# Mutational analysis of a minibinder against a histidine triad protein

The starting design was a 94-residue helical minibinder, modelled with its second and third helices against a histidine triad (HIT) family protein from a Clostridiales bacterium. All structures and binding changes described here were computed, not measured.

Target sequence: MEDCVFCKIGSGEIQGLRICEDDEALAFMDISKDYDGHILVIPKKHYRYVTDCPEDVACKVWSMVQKISKHLIEDCGYDGADIMSANSPVSQSLPHFHVHIIPRKIGDRLGNPGEWPKPEGAEEDLRVMHERLKMI

Starting binder sequence: SRMVMAMLRDAAELSALADRVEDAMVRYTLKLLIKNIKEGVLAQTEQGRREALTSVEQAIKTLEKARGKGKISDRQAEALKELLGEVRGMLERQ

Structure prediction before any mutation:
Amino acid sequence: MEDCVFCKIGSGEIQGLRICEDDEALAFMDISKDYDGHILVIPKKHYRYVTDCPEDVACKVWSMVQKISKHLIEDCGYDGADIMSANSPVSQSLPHFHVHIIPRKIGDRLGNPGEWPKPEGAEEDLRVMHERLKMI
Amino acid sequence: SRMVMAMLRDAAELSALADRVEDAMVRYTLKLLIKNIKEGVLAQTEQGRREALTSVEQAIKTLEKARGKGKISDRQAEALKELLGEVRGMLERQ
């Protein structure tokens, strides 16, 4: 997309701080100063949400997320990684499918990355929701 | 040097102005390009200078498109372009 910064990072038109890359996916440092080591993983082609992404590309993105998360723990001294992706018009700020990886250490005081939807009390019967959502 | 420090001060001011841009895509694009300008200046190499100049031109193009789409005000675009022009001038003199 001509106006998408993540497309431009993926194509190399705009320089980013690359972590790793394959034919279809790229990982790079997020430039916000919200968390030390905040990493983004994207498909190089433009898909707005994970649900728009072909299955094989989505799997390559997830494989890269897993590889980086292992690297953070095994090689970089972190205790874990928090993984988040916003895939709705309600929550997505940048309209290109991306997965956040935030390295965590015991005692880091970062709280929860992003905000879980606040529980306002479930309004629907659990069995009603199960019947509505089940694919079997 | 004095010119490098002046460019770094301009980059800091550019970043502060970019933070005020409400459109998330425009804001992220500008902040990334400003970071690339800063890194190119800090490198103090011919390659770094060329990369910083490329980032300046890309930032100007971003501002022009964003203004045309109403995603930033004329005032915001002009303030950012003025500082980018100052940085470009200093980079061209190196």

Helix 2 supplied most of the interface. Its A24, M25, Y28 and T29 covered a patch that included target V5, F6 and S93 to P95, while its L32, L33, K35 and N36 met target I9, I14, Q15, L17 and I31. From helix 3, Q58 hydrogen-bonded to the backbone of target E13, and K65 and K69 paired with the target's acidic E2 and D3.

1. The first design combined A24F and K65E. A24 had rested against target S93, and K65 had formed a salt bridge with target E2 while lying near target K8. The design ranked lower than the start, which remained the incumbent. F24 reached target L94 as well as S93, but E65 lost the bridge and sat near target D3. Charge repulsion plausibly contributed, although the two mutations were not separated.

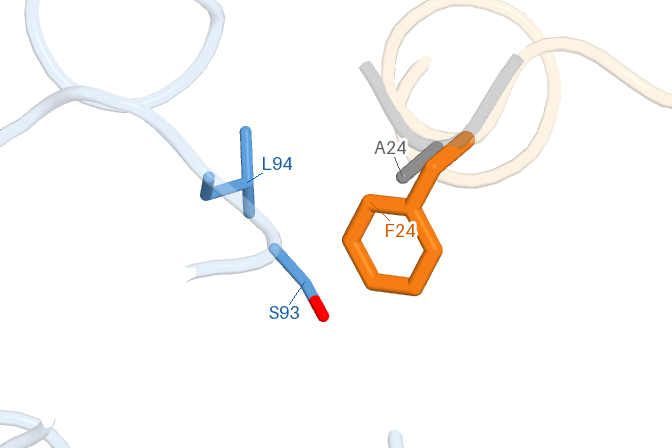
A24F beside target S93 and L94, with the old side chain in gray, the new one in orange and target residues in blue. Dashes in these pictures mark polar contacts in a single prediction; the text follows the consensus of the predictions, so the two can differ.

2. Y28L and L33V shortened two side chains on helix 2. Y28 had contacted target V5, F6, D30, I31 and L94 and hydrogen-bonded to D30; L33 had touched target I14. Predicted affinity decreased sharply. The binder could not be placed reliably, so its new contacts were unknown. Losing the tyrosine's ring and hydroxyl was a likely cause, but L33V may have shared in it.

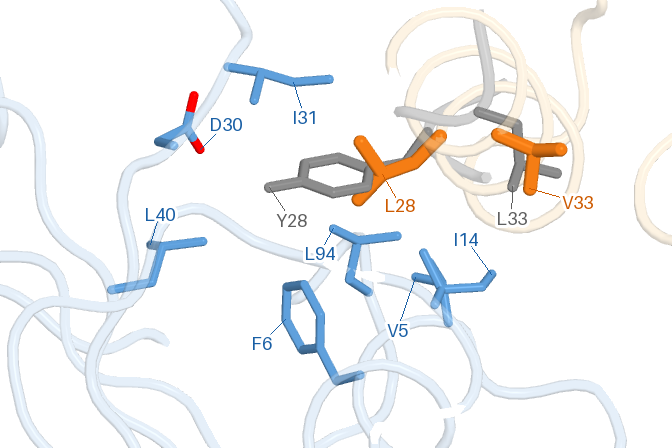
Y28L and L33V among target V5, F6, I14, D30, I31 and L94.

3. N36D replaced a helix 2 amide, hydrogen-bonded to the backbone of target Q15, with a carboxylate. This design ranked far lower, and no dependable binding geometry emerged. Aspartate resembles asparagine in shape but lacks its hydrogen-bond donor, suggesting that the site needed that donor or tolerated a negative charge poorly.

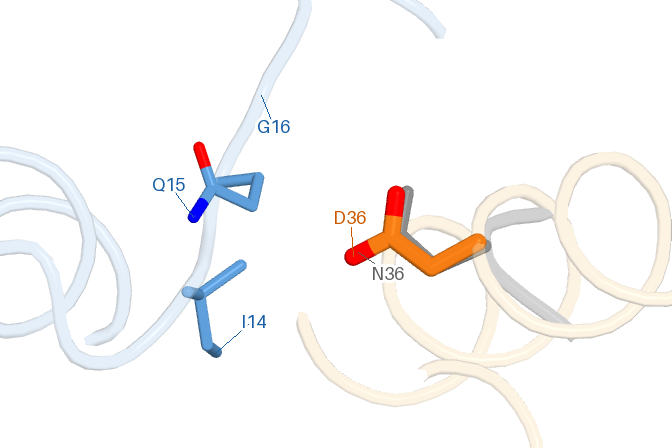
N36D beside target I14, Q15 and G16.

4. L17M was paired with M25E. Binder L17, on helix 1, had made no persistent target contact, whereas M25 had lain against target C4, V5, L94 and P95. The pair was predicted to impair binding. M17 likewise made no lasting contact, and E25 kept only target L94 and P95. A charge in this largely nonpolar patch was the likelier cost.

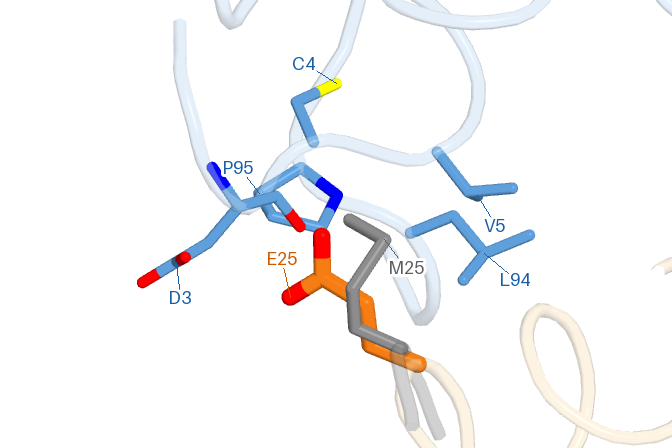
M25E with target C4, V5, L94 and P95.

5. K31R altered a helix 2 lysine that grazed target I31. The ranking was essentially unchanged, and the mutation was not retained. R31 only brushed target I31 and S32, consistent with a peripheral position where either basic side chain would serve.

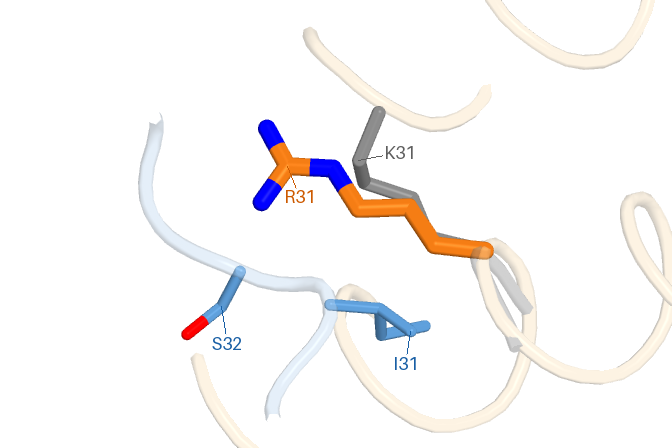
K31R near target I31 and S32.

6. K35Y and Q58M were introduced together. K35 had leaned on target L17, and Q58 had hydrogen-bonded to the backbone of target E13. Predicted affinity increased, and this design became the incumbent. Y35 spanned target L17 and L126, while M58 lay against target E13 and I14. Binder E39 also gained a salt bridge with target R127, and binder Y28 a hydrogen bond to the backbone of target I31. Broader nonpolar contact probably helped, though this comparison could not apportion the gain.

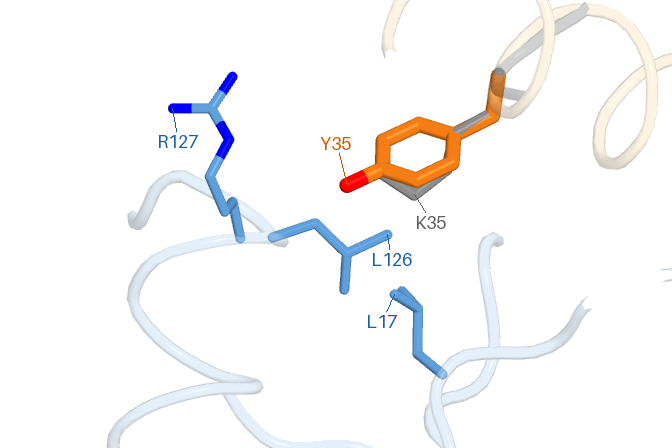
K35Y with target L17, L126 and R127, the old binder superimposed on the new pose.

7. Y35S and E39R changed the tyrosine lying on target L17 and L126 and the glutamate, one turn along helix 2, that paired with target R127. The predicted effect was negative. S35 made no stable contact, R39 touched target L17 instead of R127, and binder Y28 stopped packing against target D30. Removing either the ring or the charge pair could have accounted for the decline.

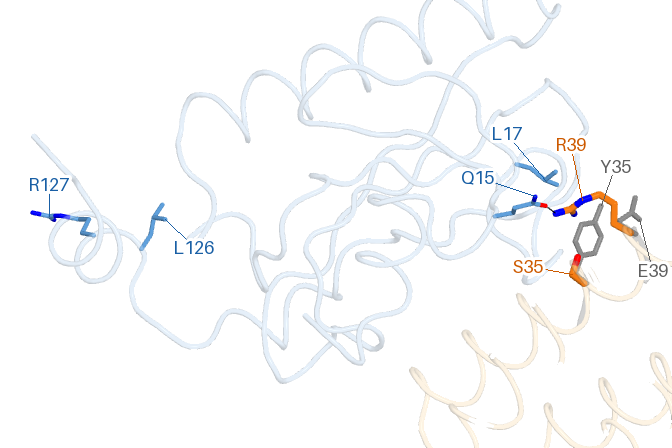
Y35S and E39R with target Q15, L17, L126 and R127.

8. L32R and L33V altered the middle of helix 2, where L32 had nestled among target I9, I14 and I31, and L33 against I14. The design ranked far below the incumbent. Both positions kept those contacts, and R32 added target F28 and a hydrogen bond to the backbone of target M29. Binder N36 gained packing against target Q15, while binder Y28 lost its bond to the target I31 backbone. The cost of burying a charge among isoleucines probably outweighed the additions, although L33V was not tested alone.

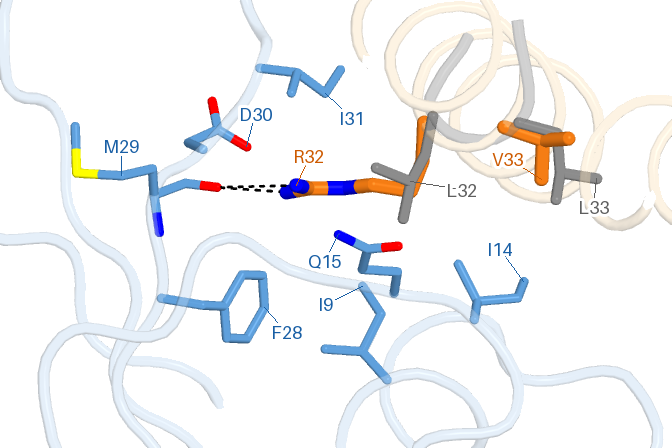
L32R and L33V among target I9, I14, F28, M29 and I31.

9. M25Q put an amide in place of the methionine that contacted target C4, V5, L94 and P95. It was predicted to improve binding and joined K35Y and Q58M in the incumbent. Q25 stayed against target L94 and P95 and hydrogen-bonded to the backbone of target V5. Glutamine apparently satisfied a polar backbone group without bringing the charge that glutamate had.

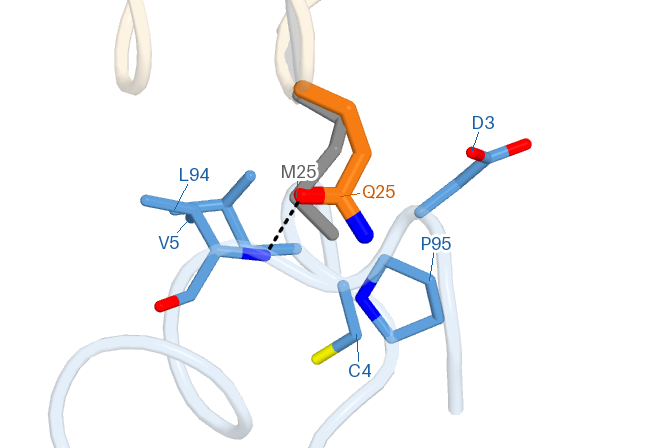
M25Q with target C4, V5, L94 and P95.

10. Y35R exchanged the ring spanning target L17 and L126 for a flexible, basic side chain. Predicted affinity decreased. R35 retained only target L17, and binder K31 lost its contact with target I31. This single mutation suggested that tyrosine's reach across both leucines was valuable.

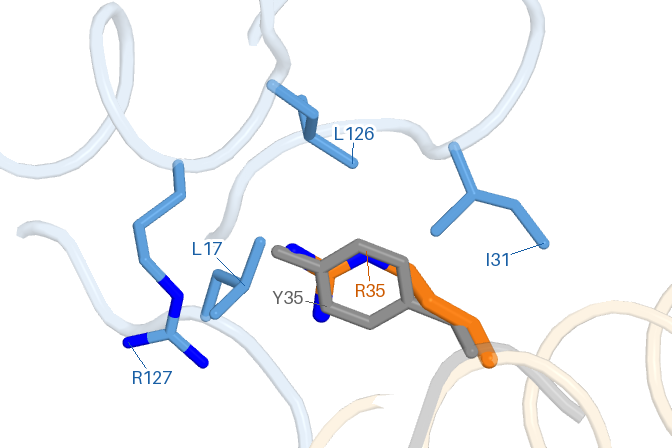
Y35R with target L17, I31, L126 and R127.

11. Q25I was combined with K65N. Q25 had bonded to the backbone of target V5 and touched L94 and P95, while K65 by now bridged both target E2 and D3. The combination was expected to reduce affinity. I25 preserved the packing but not the hydrogen bond, and N65 offered a hydrogen bond to target D3 in place of the salt bridges. Either polar loss may have mattered.

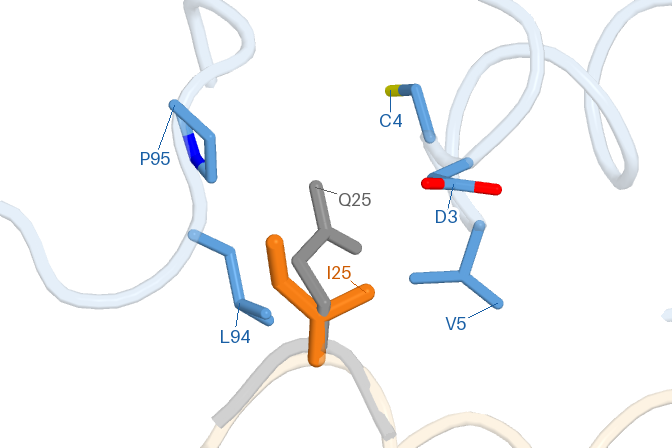
Q25I with target C4, V5, L94 and P95.

12. K65A and K69F replaced two helix 3 lysines, the first paired with target E2 and D3 and the second with D3. The predicted effect was strongly negative. Neither new residue held a contact with the target, which implied that its acidic N-terminus favored positive charge here, without showing which lysine mattered more.

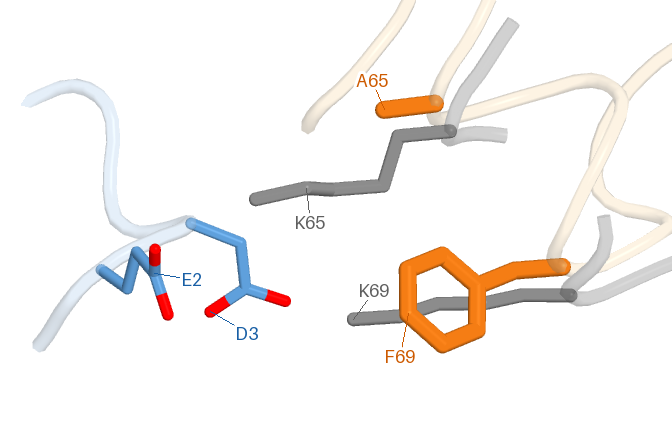
K65A and K69F opposite target E2 and D3.

13. D23N neutralized a binder loop residue with no lasting target contact. Predicted affinity stayed about level, and the incumbent was kept. N23 did not engage the target either, so this charge seemed to matter little.

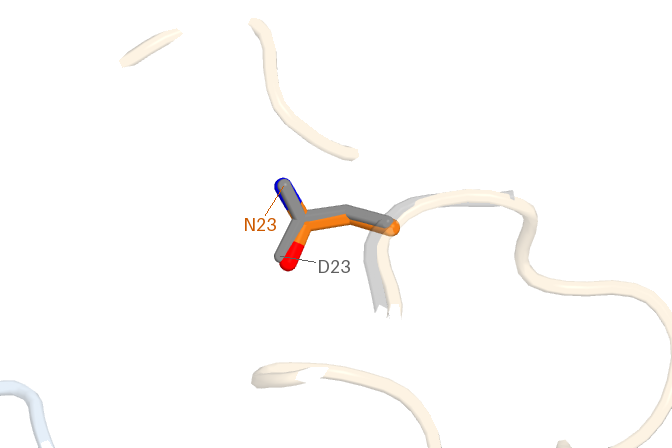
D23N, with no target residue near enough to be drawn.

14. K61D reversed a charge on helix 3 that had no steady partner on the target. The design ranked about even with the incumbent and was not adopted. D61 also found no partner. Binder K65 lost its bridge to target D3, suggesting that this particular pairing was dispensable, perhaps because binder K69 also served D3.

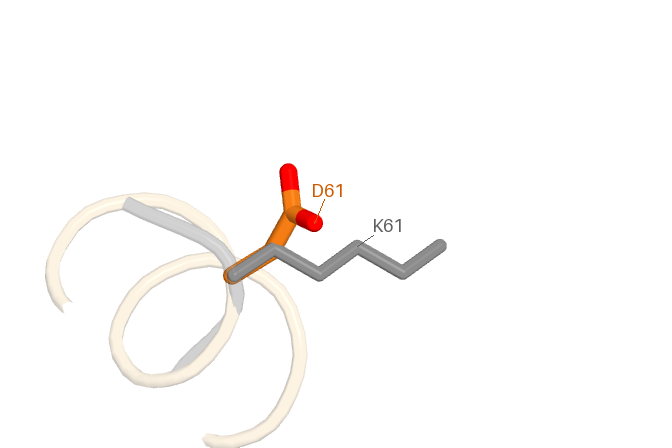
K61D, with no target residue within drawing range.

15. Y35M substituted methionine for the tyrosine covering target L17 and L126. The design ranked lower. M35 touched target L17 and I31 but not L126; binder E39 gained packing against target R127, and binder K31 lost it against target I31. Like serine and arginine, methionine missed L126, so nonpolar character alone appeared insufficient.

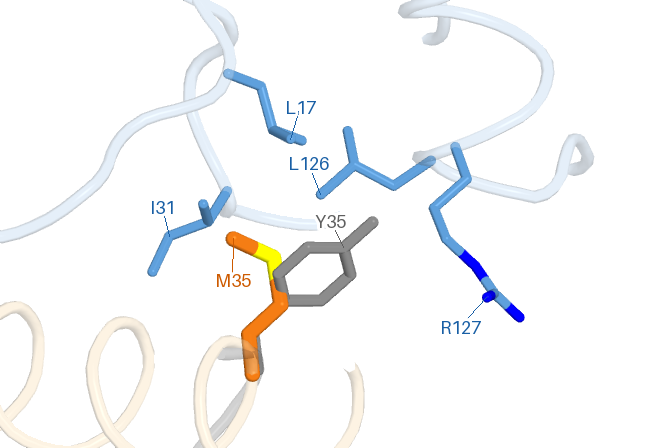
Y35M with target L17, I31, L126 and R127.

16. A24G removed the methyl group that met target S93 at the start of helix 2. This mutation was predicted to impair binding. G24 lost that contact and only skimmed target L94. Both the missing packing and glycine's weaker preference for helices may have contributed.

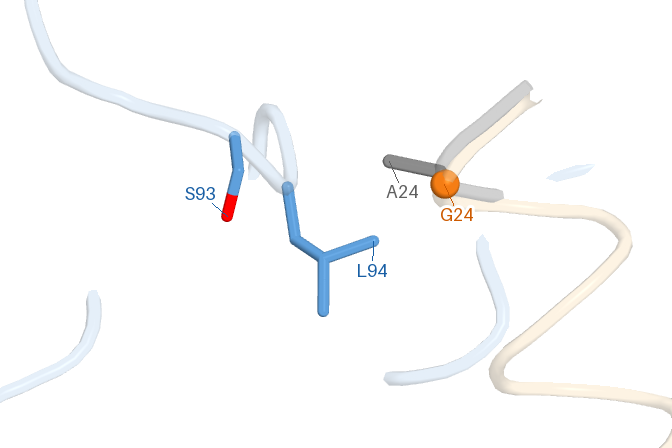
A24G beside target S93 and L94.

17. Q25W placed an indole where glutamine had bonded to the backbone of target V5 and touched L94 and P95. It was expected to reduce affinity greatly. W25 contacted target C4, V5, L94 and P95, as methionine had, but the hydrogen bond disappeared and binder A24 parted from target S93. The ring was probably too bulky for the helix to seat closely.

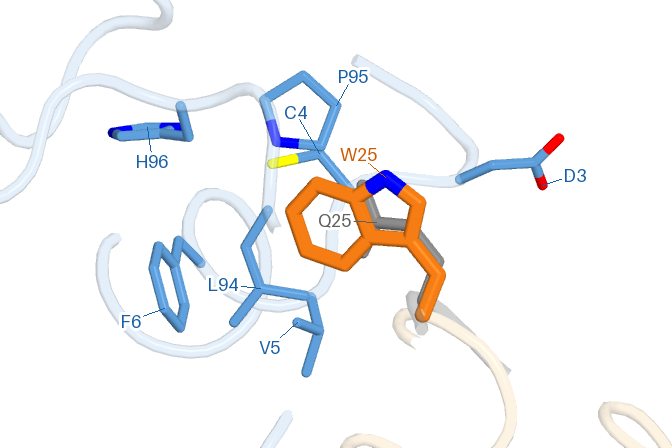
Q25W among target C4, V5, F6, L94, P95 and H96.

18. Y28Q was paired with M58I. In the incumbent, Y28 contacted target V5, F6, I31 and L94 and hydrogen-bonded to D30, while M58 rested on target E13. The design ranked far lower. Q28 kept only target L94, I58 shifted to target I14, and binder A24 and K31 lost target S93 and I31, respectively. As in design 2, removal of the tyrosine was the likeliest cause, though again it was not isolated.

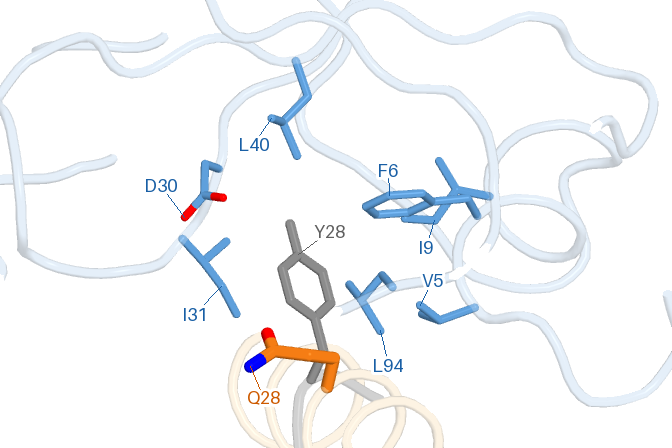
Y28Q among target V5, F6, D30, I31 and L94.

Design 9, carrying M25Q, K35Y and Q58M, was the best overall. It ranked far higher than the start, and its interface was predicted with confidence.

Final binder sequence: SRMVMAMLRDAAELSALADRVEDAQVRYTLKLLIYNIKEGVLAQTEQGRREALTSVEMAIKTLEKARGKGKISDRQAEALKELLGEVRGMLERQ

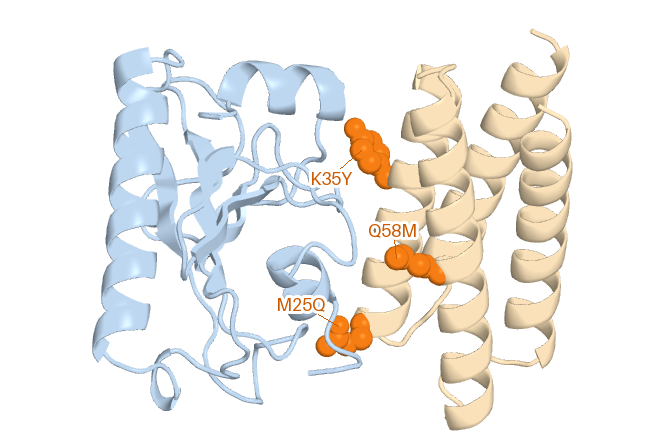
The final complex, with the target in pale blue, the binder in pale orange and side chains that differ from the start as orange spheres.

For this target, the predictions favored a helix with a nonpolar center and well-placed neutral hydrogen-bonding groups. That center comprised binder Y28, against target V5, F6, I31 and L94 and bonded to D30, and binder L32 and L33 over the target's I9 and I14, although these positions were mutated only in pairs. Single mutations supported alanine at binder position 24, the amides Q25 and N36 for the backbones of target V5 and Q15, and tyrosine at 35 to span target L17 and L126. Around them, the favored design offered complementary charges, with K65 and K69 facing target E2 and D3, and E39 facing target R127. The separate value of binder M58 was unresolved, while positions 23, 31 and 61 tolerated the mutations tried. The predictions argued against negative charge at 25 or 36, a bulky ring at 25, glycine at 24 and arginine at 32, and against replacing either interface tyrosine or removing the lysines opposite the target's acidic N-terminus.